# Reading the interface between a minibinder and RuvC

The target is the crossover junction endodeoxyribonuclease RuvC, from candidate phyla bacteria.

Target sequence: MVIIGIDPGTTAIGYGVIEKNGAALKPLAYGVIETSGNQAEKLMEVDRRVAELIKKYKPELAAVETLYFSTNKKTAIAVAEARGVITLAVKRAGIRLMEFSPNNVKSVVTGDGQADKQAVEKIVCLTLNIKKFGARDDAADALALAIRGAAERIVVSD

Starting binder: SPSYSLAVMLALAKFNRKGKELKKKGASDEKIRKELVKEVVDFLRENISAVEMLEKFAKELKKKYREWFLEGIRIGKERYQ

Every structure and binding change here comes from a computer prediction, not a measurement.

## The face of helix 1

If you make L10M, N16L and E60K in this binder, predicted binding drops sharply. In the starting design, our first baseline, Leu10 rests against the target's Ala151, Asn16 hydrogen-bonds to the backbone of its Thr110, and Glu60 touches its Leu126. A leucine side chain cannot make that hydrogen bond, and lysine reverses the charge at position 60. The variant has no reliable placement on the target, though, and this trial cannot separate the three effects.

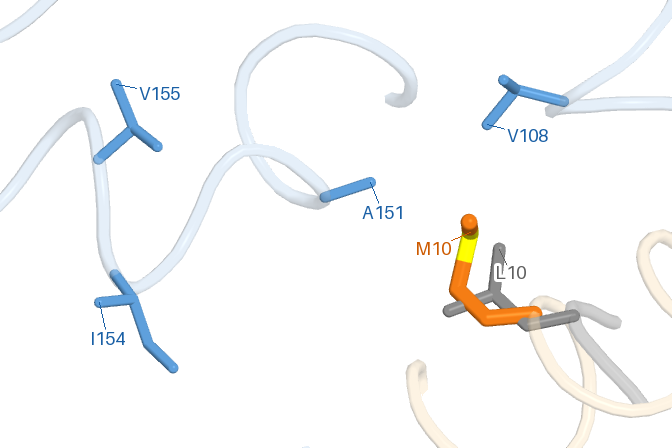
L10M, with the old side chain in gray, the new one in orange, and target residues Val108, Ala151, Ile154 and Val155 in blue. In every panel, a dashed line is a polar contact in that particular model; the text follows the consensus of the predictions, so the two can differ.

A quick pass on P2T, L10W and N16Y: together they seem to hurt modelled binding badly. The binder's Pro2 only grazes target Ala24 and Asn129, but the other two mutations put large rings where smaller side chains already meet RuvC. Crowding is plausible, although the new contacts are too uncertain to read.

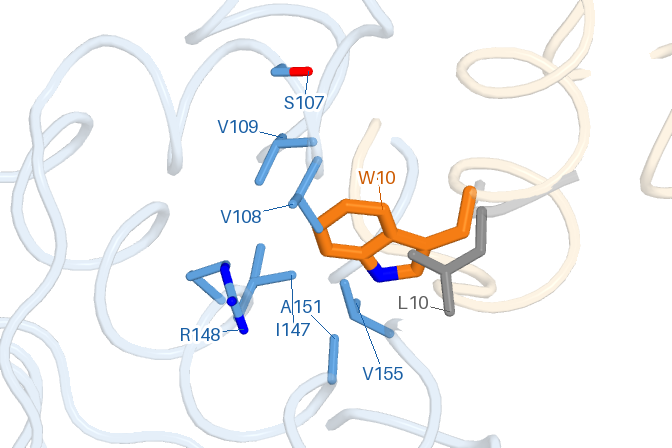
L10W overlaid on the baseline pose, near target Val108, Ile147 and Ala151.

The L10F variant is predicted to be a worse binder than the baseline. This trial isolates the binder residue that touches target Ala151. Phenylalanine is hydrophobic like leucine, so the loss suggests that shape matters, with a flat ring fitting less well than a branched chain.

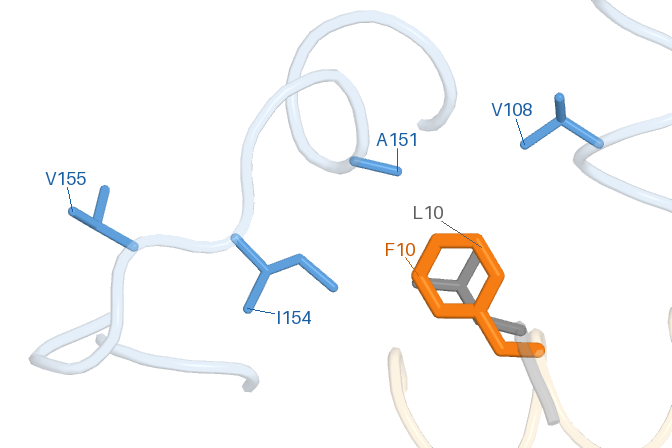
L10F beside target Val108, Ala151, Ile154 and Val155.

Make L6R, N16L and E60S, and computed binding falls a long way. The binder's Leu6 lies against target Ala23 and Leu25, with a backbone hydrogen bond to Ala23. Arginine would bring a charge to that nonpolar patch. The other mutations remove the Asn16 amide and shorten the side chain reaching target Leu126, so any of the three could contribute.

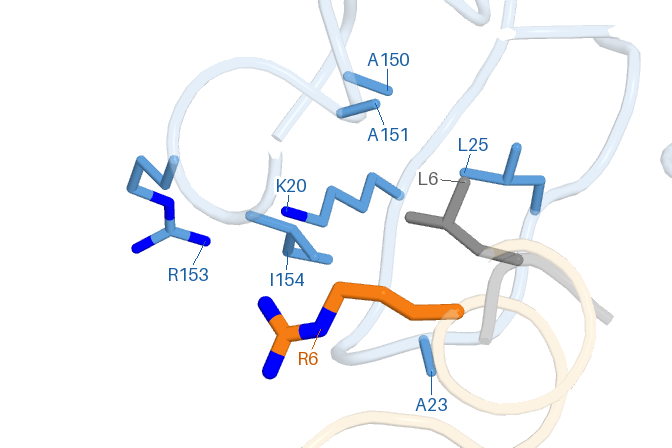
L6R overlaid on the baseline pose, near target Lys20, Ala23 and Leu25.

Next, L6K, L10F and R17Y seem to do heavy damage to predicted binding. Binder position 6 again takes a charge, and L10F is already unfavorable alone. The binder's Arg17 hydrogen-bonds to the backbone of target Ser107 and touches Gly111, an arrangement that a stiffer tyrosine may struggle to copy.

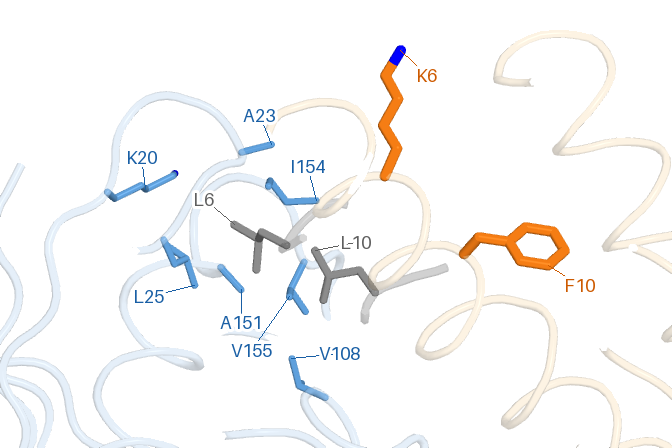
L6K and L10F on the baseline pose, with target Ala23, Leu25, Val108 and Ala151.

## The N-terminal loop and the helix contacts

The S3L variant is modelled as a far worse binder than the baseline. Ser3 sits in the binder's opening loop and only brushes target Ala23 and Ala24. Such light contact does not explain so large a loss.

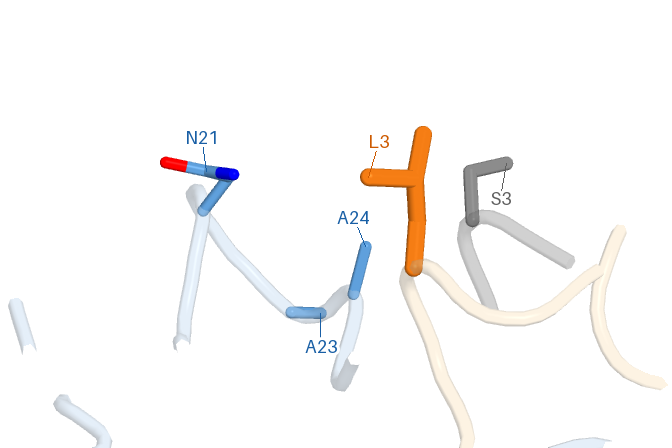
S3L near target Asn21, Ala23 and Ala24.

If you make R17S, K20N and F57L, expected binding goes down steeply. Serine lacks arginine's reach toward target Ser107, and asparagine cannot keep the salt bridge from binder Lys20 to target Asp112. On helix 3, leucine offers less surface than Phe57 does to target Leu126 and Thr127. Several supports may weaken at once.

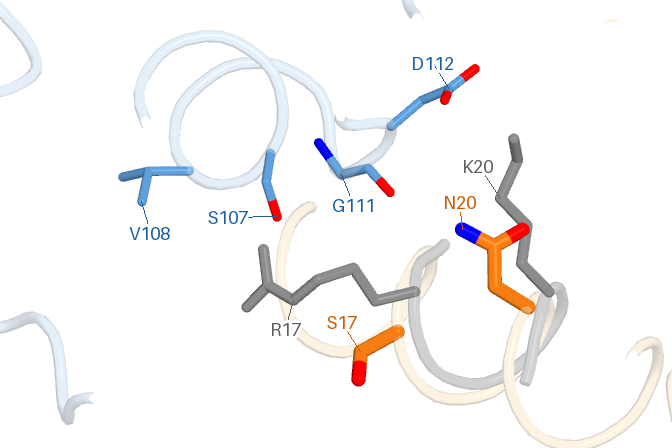
R17S and K20N on the baseline pose, with target Ser107, Gly111 and Asp112.

A look at S3F, S5V and L10V: the set seems to hurt predicted binding severely. The binder's Ser5 touches target Thr127 and hydrogen-bonds to its backbone, a bond valine's side chain cannot form. Valine at position 10 may also fall short of target Ala151, while the loop gains a bulky ring. The individual costs are unknown.

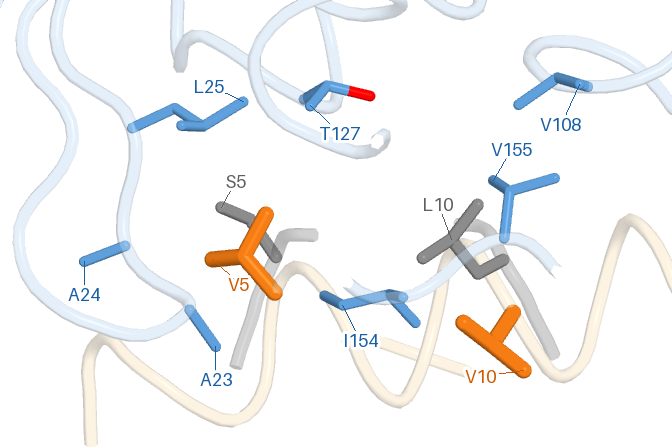
L10V and S5V on the baseline pose, with target Leu25, Val108 and Thr127.

## The middle of helix 1 and its neighbors

The A13F variant comes out far below the baseline in predicted binding. The binder's Ala13 sets its lone methyl group against target Thr110. The helix probably lies too close to RuvC here to admit a ring, though there is no trustworthy pose to confirm it.

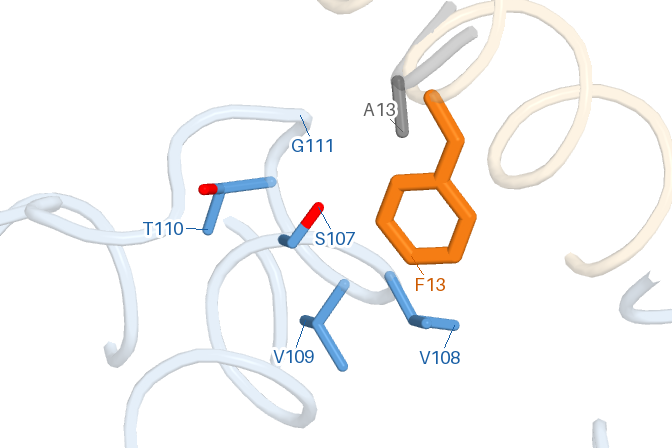
A13F overlaid on the baseline pose, beside target Ser107 through Gly111.

Introduce S5Y, M9I and E60D, and modelled binding plunges. The binder's Met9 nestles among target Val109, Ile123, Thr127 and Ile147. Isoleucine branches near the backbone and may fit this largely hydrophobic pocket less well than flexible methionine. The bulkier residue at position 5 or the shorter one at 60 could equally be responsible.

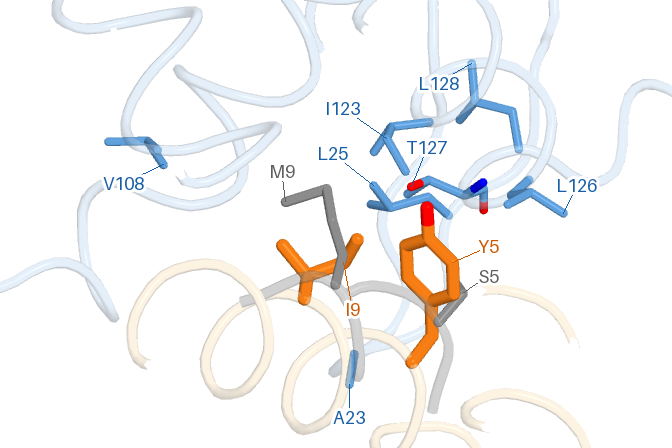
S5Y and M9I on the baseline pose, with target Leu25, Ile123 and Thr127.

A quick check of L6M, A13Q and K20N: these seem to weaken computed binding greatly. Methionine keeps binder position 6 hydrophobic, but glutamine needs more room than alanine beside target Thr110, and asparagine gives up the charge that pairs with target Asp112. The starting design remains the baseline.

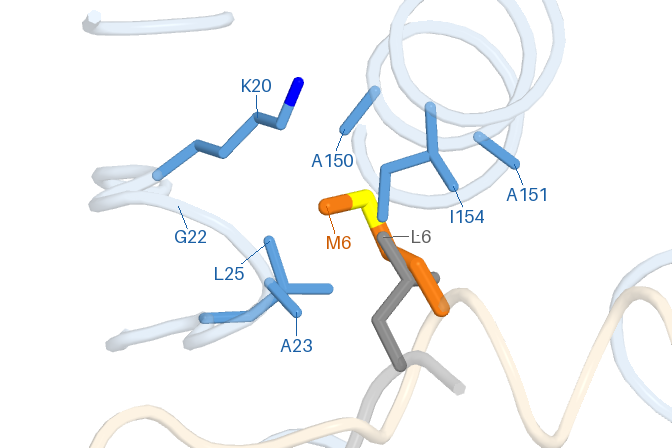
L6M among target Lys20, Ala23, Leu25 and Ala151.

## Along the rim and the core

The S3P, L12Y and S49G variant is predicted to be a far better binder than the baseline, and all three mutations carry forward. The binder's Leu12 has no consistent target contact, whereas Tyr12 lies against target Thr110 and Ile123, apparently widening the interface. Pro3 only skims target Ala24, though it may stiffen the loop, and binder position 49 makes no steady contact before or after.

Other contacts shift too. The binder's Ser5 trades its hydrogen bond to target Thr127 for bonds to the backbones of Ala23 and Leu25. Binder Pro2 settles against target Asn129, while binder Met9 loses touch with target Ile123. The tyrosine is a tempting explanation, but no trial isolates it.

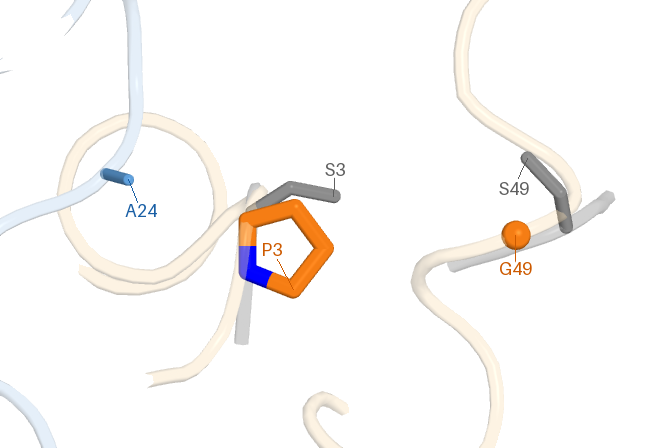
S3P and S49G, with target Ala24.

If you make A13L in this new baseline, predicted binding falls dramatically, and the binder no longer docks convincingly. Leucine, like phenylalanine and glutamine, is larger than alanine. All three results fit the idea of a tight space against target Thr110.

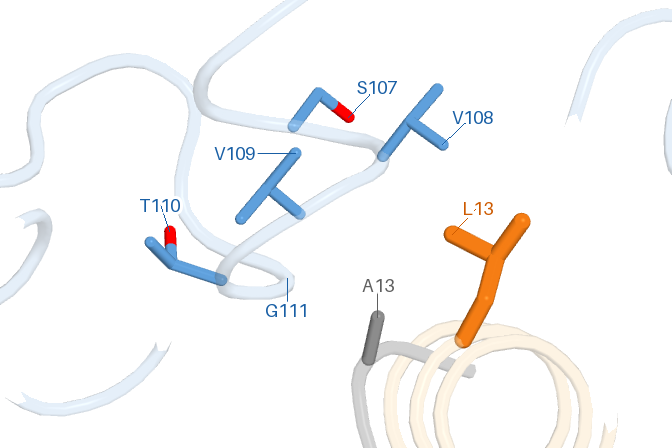
A13L beside target Ser107 through Gly111.

On to K14I, which seems to hurt modelled binding a great deal. The binder's Lys14 has no stable contact with RuvC, so the contacts leave this result unexplained.

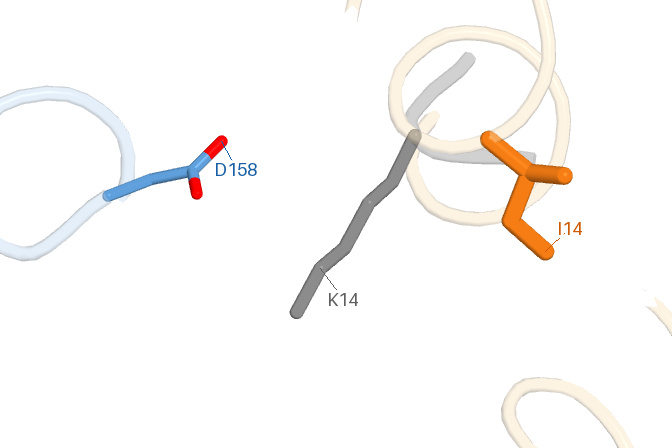
K14I overlaid on the baseline pose, with target Asp158.

## The start of helix 1

The S5Q variant is a better predicted binder than the baseline and replaces it. The binder's Gln5 keeps the hydrogen bonds to target Ala23 and Leu25 and adds one to the backbone of Thr127. It now leans on Leu25 instead of Thr127, and binder Pro2 loses its contact with target Asn129. Glutamine's length and polar tip probably let it bridge the target's strand and helix.

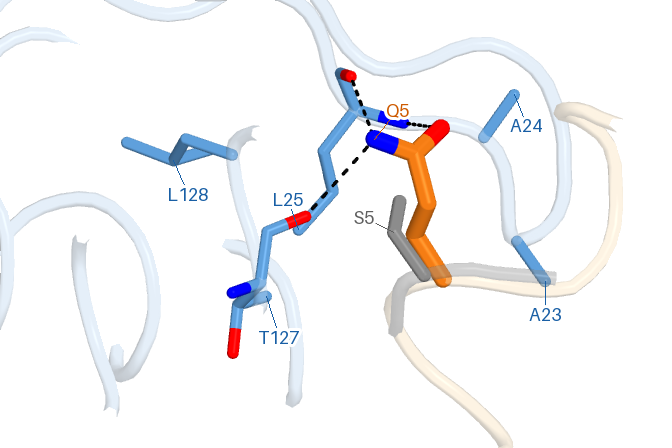
S5Q with target Ala23, Leu25 and Thr127.

Make P2M, and predicted binding stays about where it is. The binder's Pro2 only grazes target Ala24, and methionine finds no lasting contact, so there seems little to gain or lose. The baseline keeps proline.

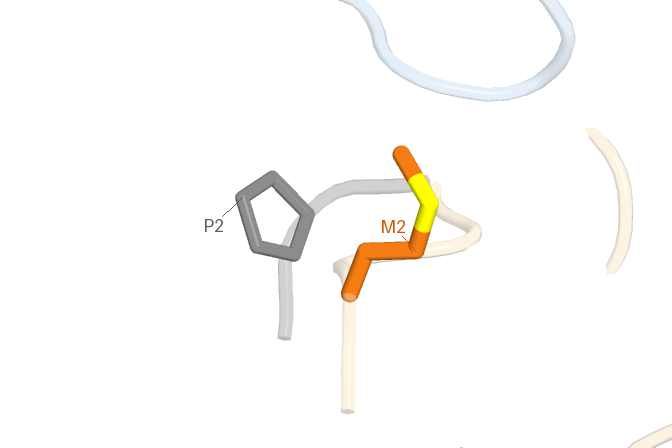
P2M, with the old binder overlaid on the new pose and no target residue close enough to draw.

## What RuvC wants from a binder

The best design carries S3P, S5Q, L12Y and S49G. Its interface is confidently modelled, and its predicted binding is far better than the starting design's.

Final sequence: SPPYQLAVMLAYAKFNRKGKELKKKGASDEKIRKELVKEVVDFLRENIGAVEMLEKFAKELKKKYREWFLEGIRIGKERYQ

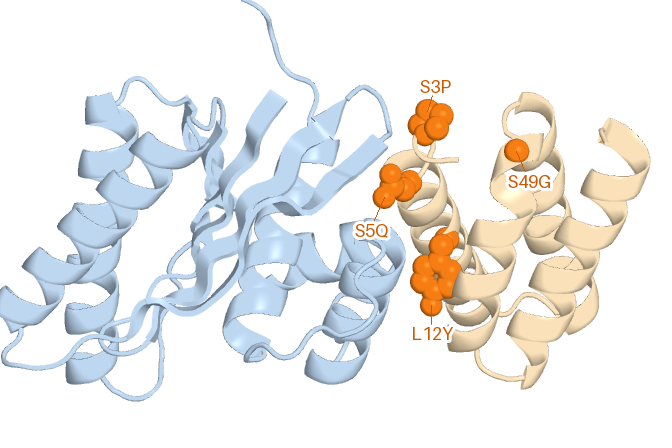
The final complex, with RuvC in pale blue, the binder in pale orange and the changed side chains as orange spheres.

The predictions favor a closely fitted hydrophobic stripe on binder helix 1. Leu6 meets target Ala23, Leu25 and Ala151, and flexible Met9 reaches target Val109, Thr127 and Ile147. Aromatic Tyr12 covers target Ile123, while small Ala13 sits against target Thr110.

Polar side chains flank that stripe. The binder's Gln5, Asn16 and Arg17 hydrogen-bond to the target's backbone, and its Lys20 pairs with target Asp112. From helix 3, Met53 and Phe57 add nonpolar contact around target Thr127, and Glu60 forms a salt bridge with target Lys122.

Single mutations argue against bulk at binder position 13, phenylalanine at 10, leucine at 3 and isoleucine at 14. Positive charge at 6 and loss of the polar contacts at 16, 17 and 20 also look unfavorable, although that evidence comes only from combined mutations.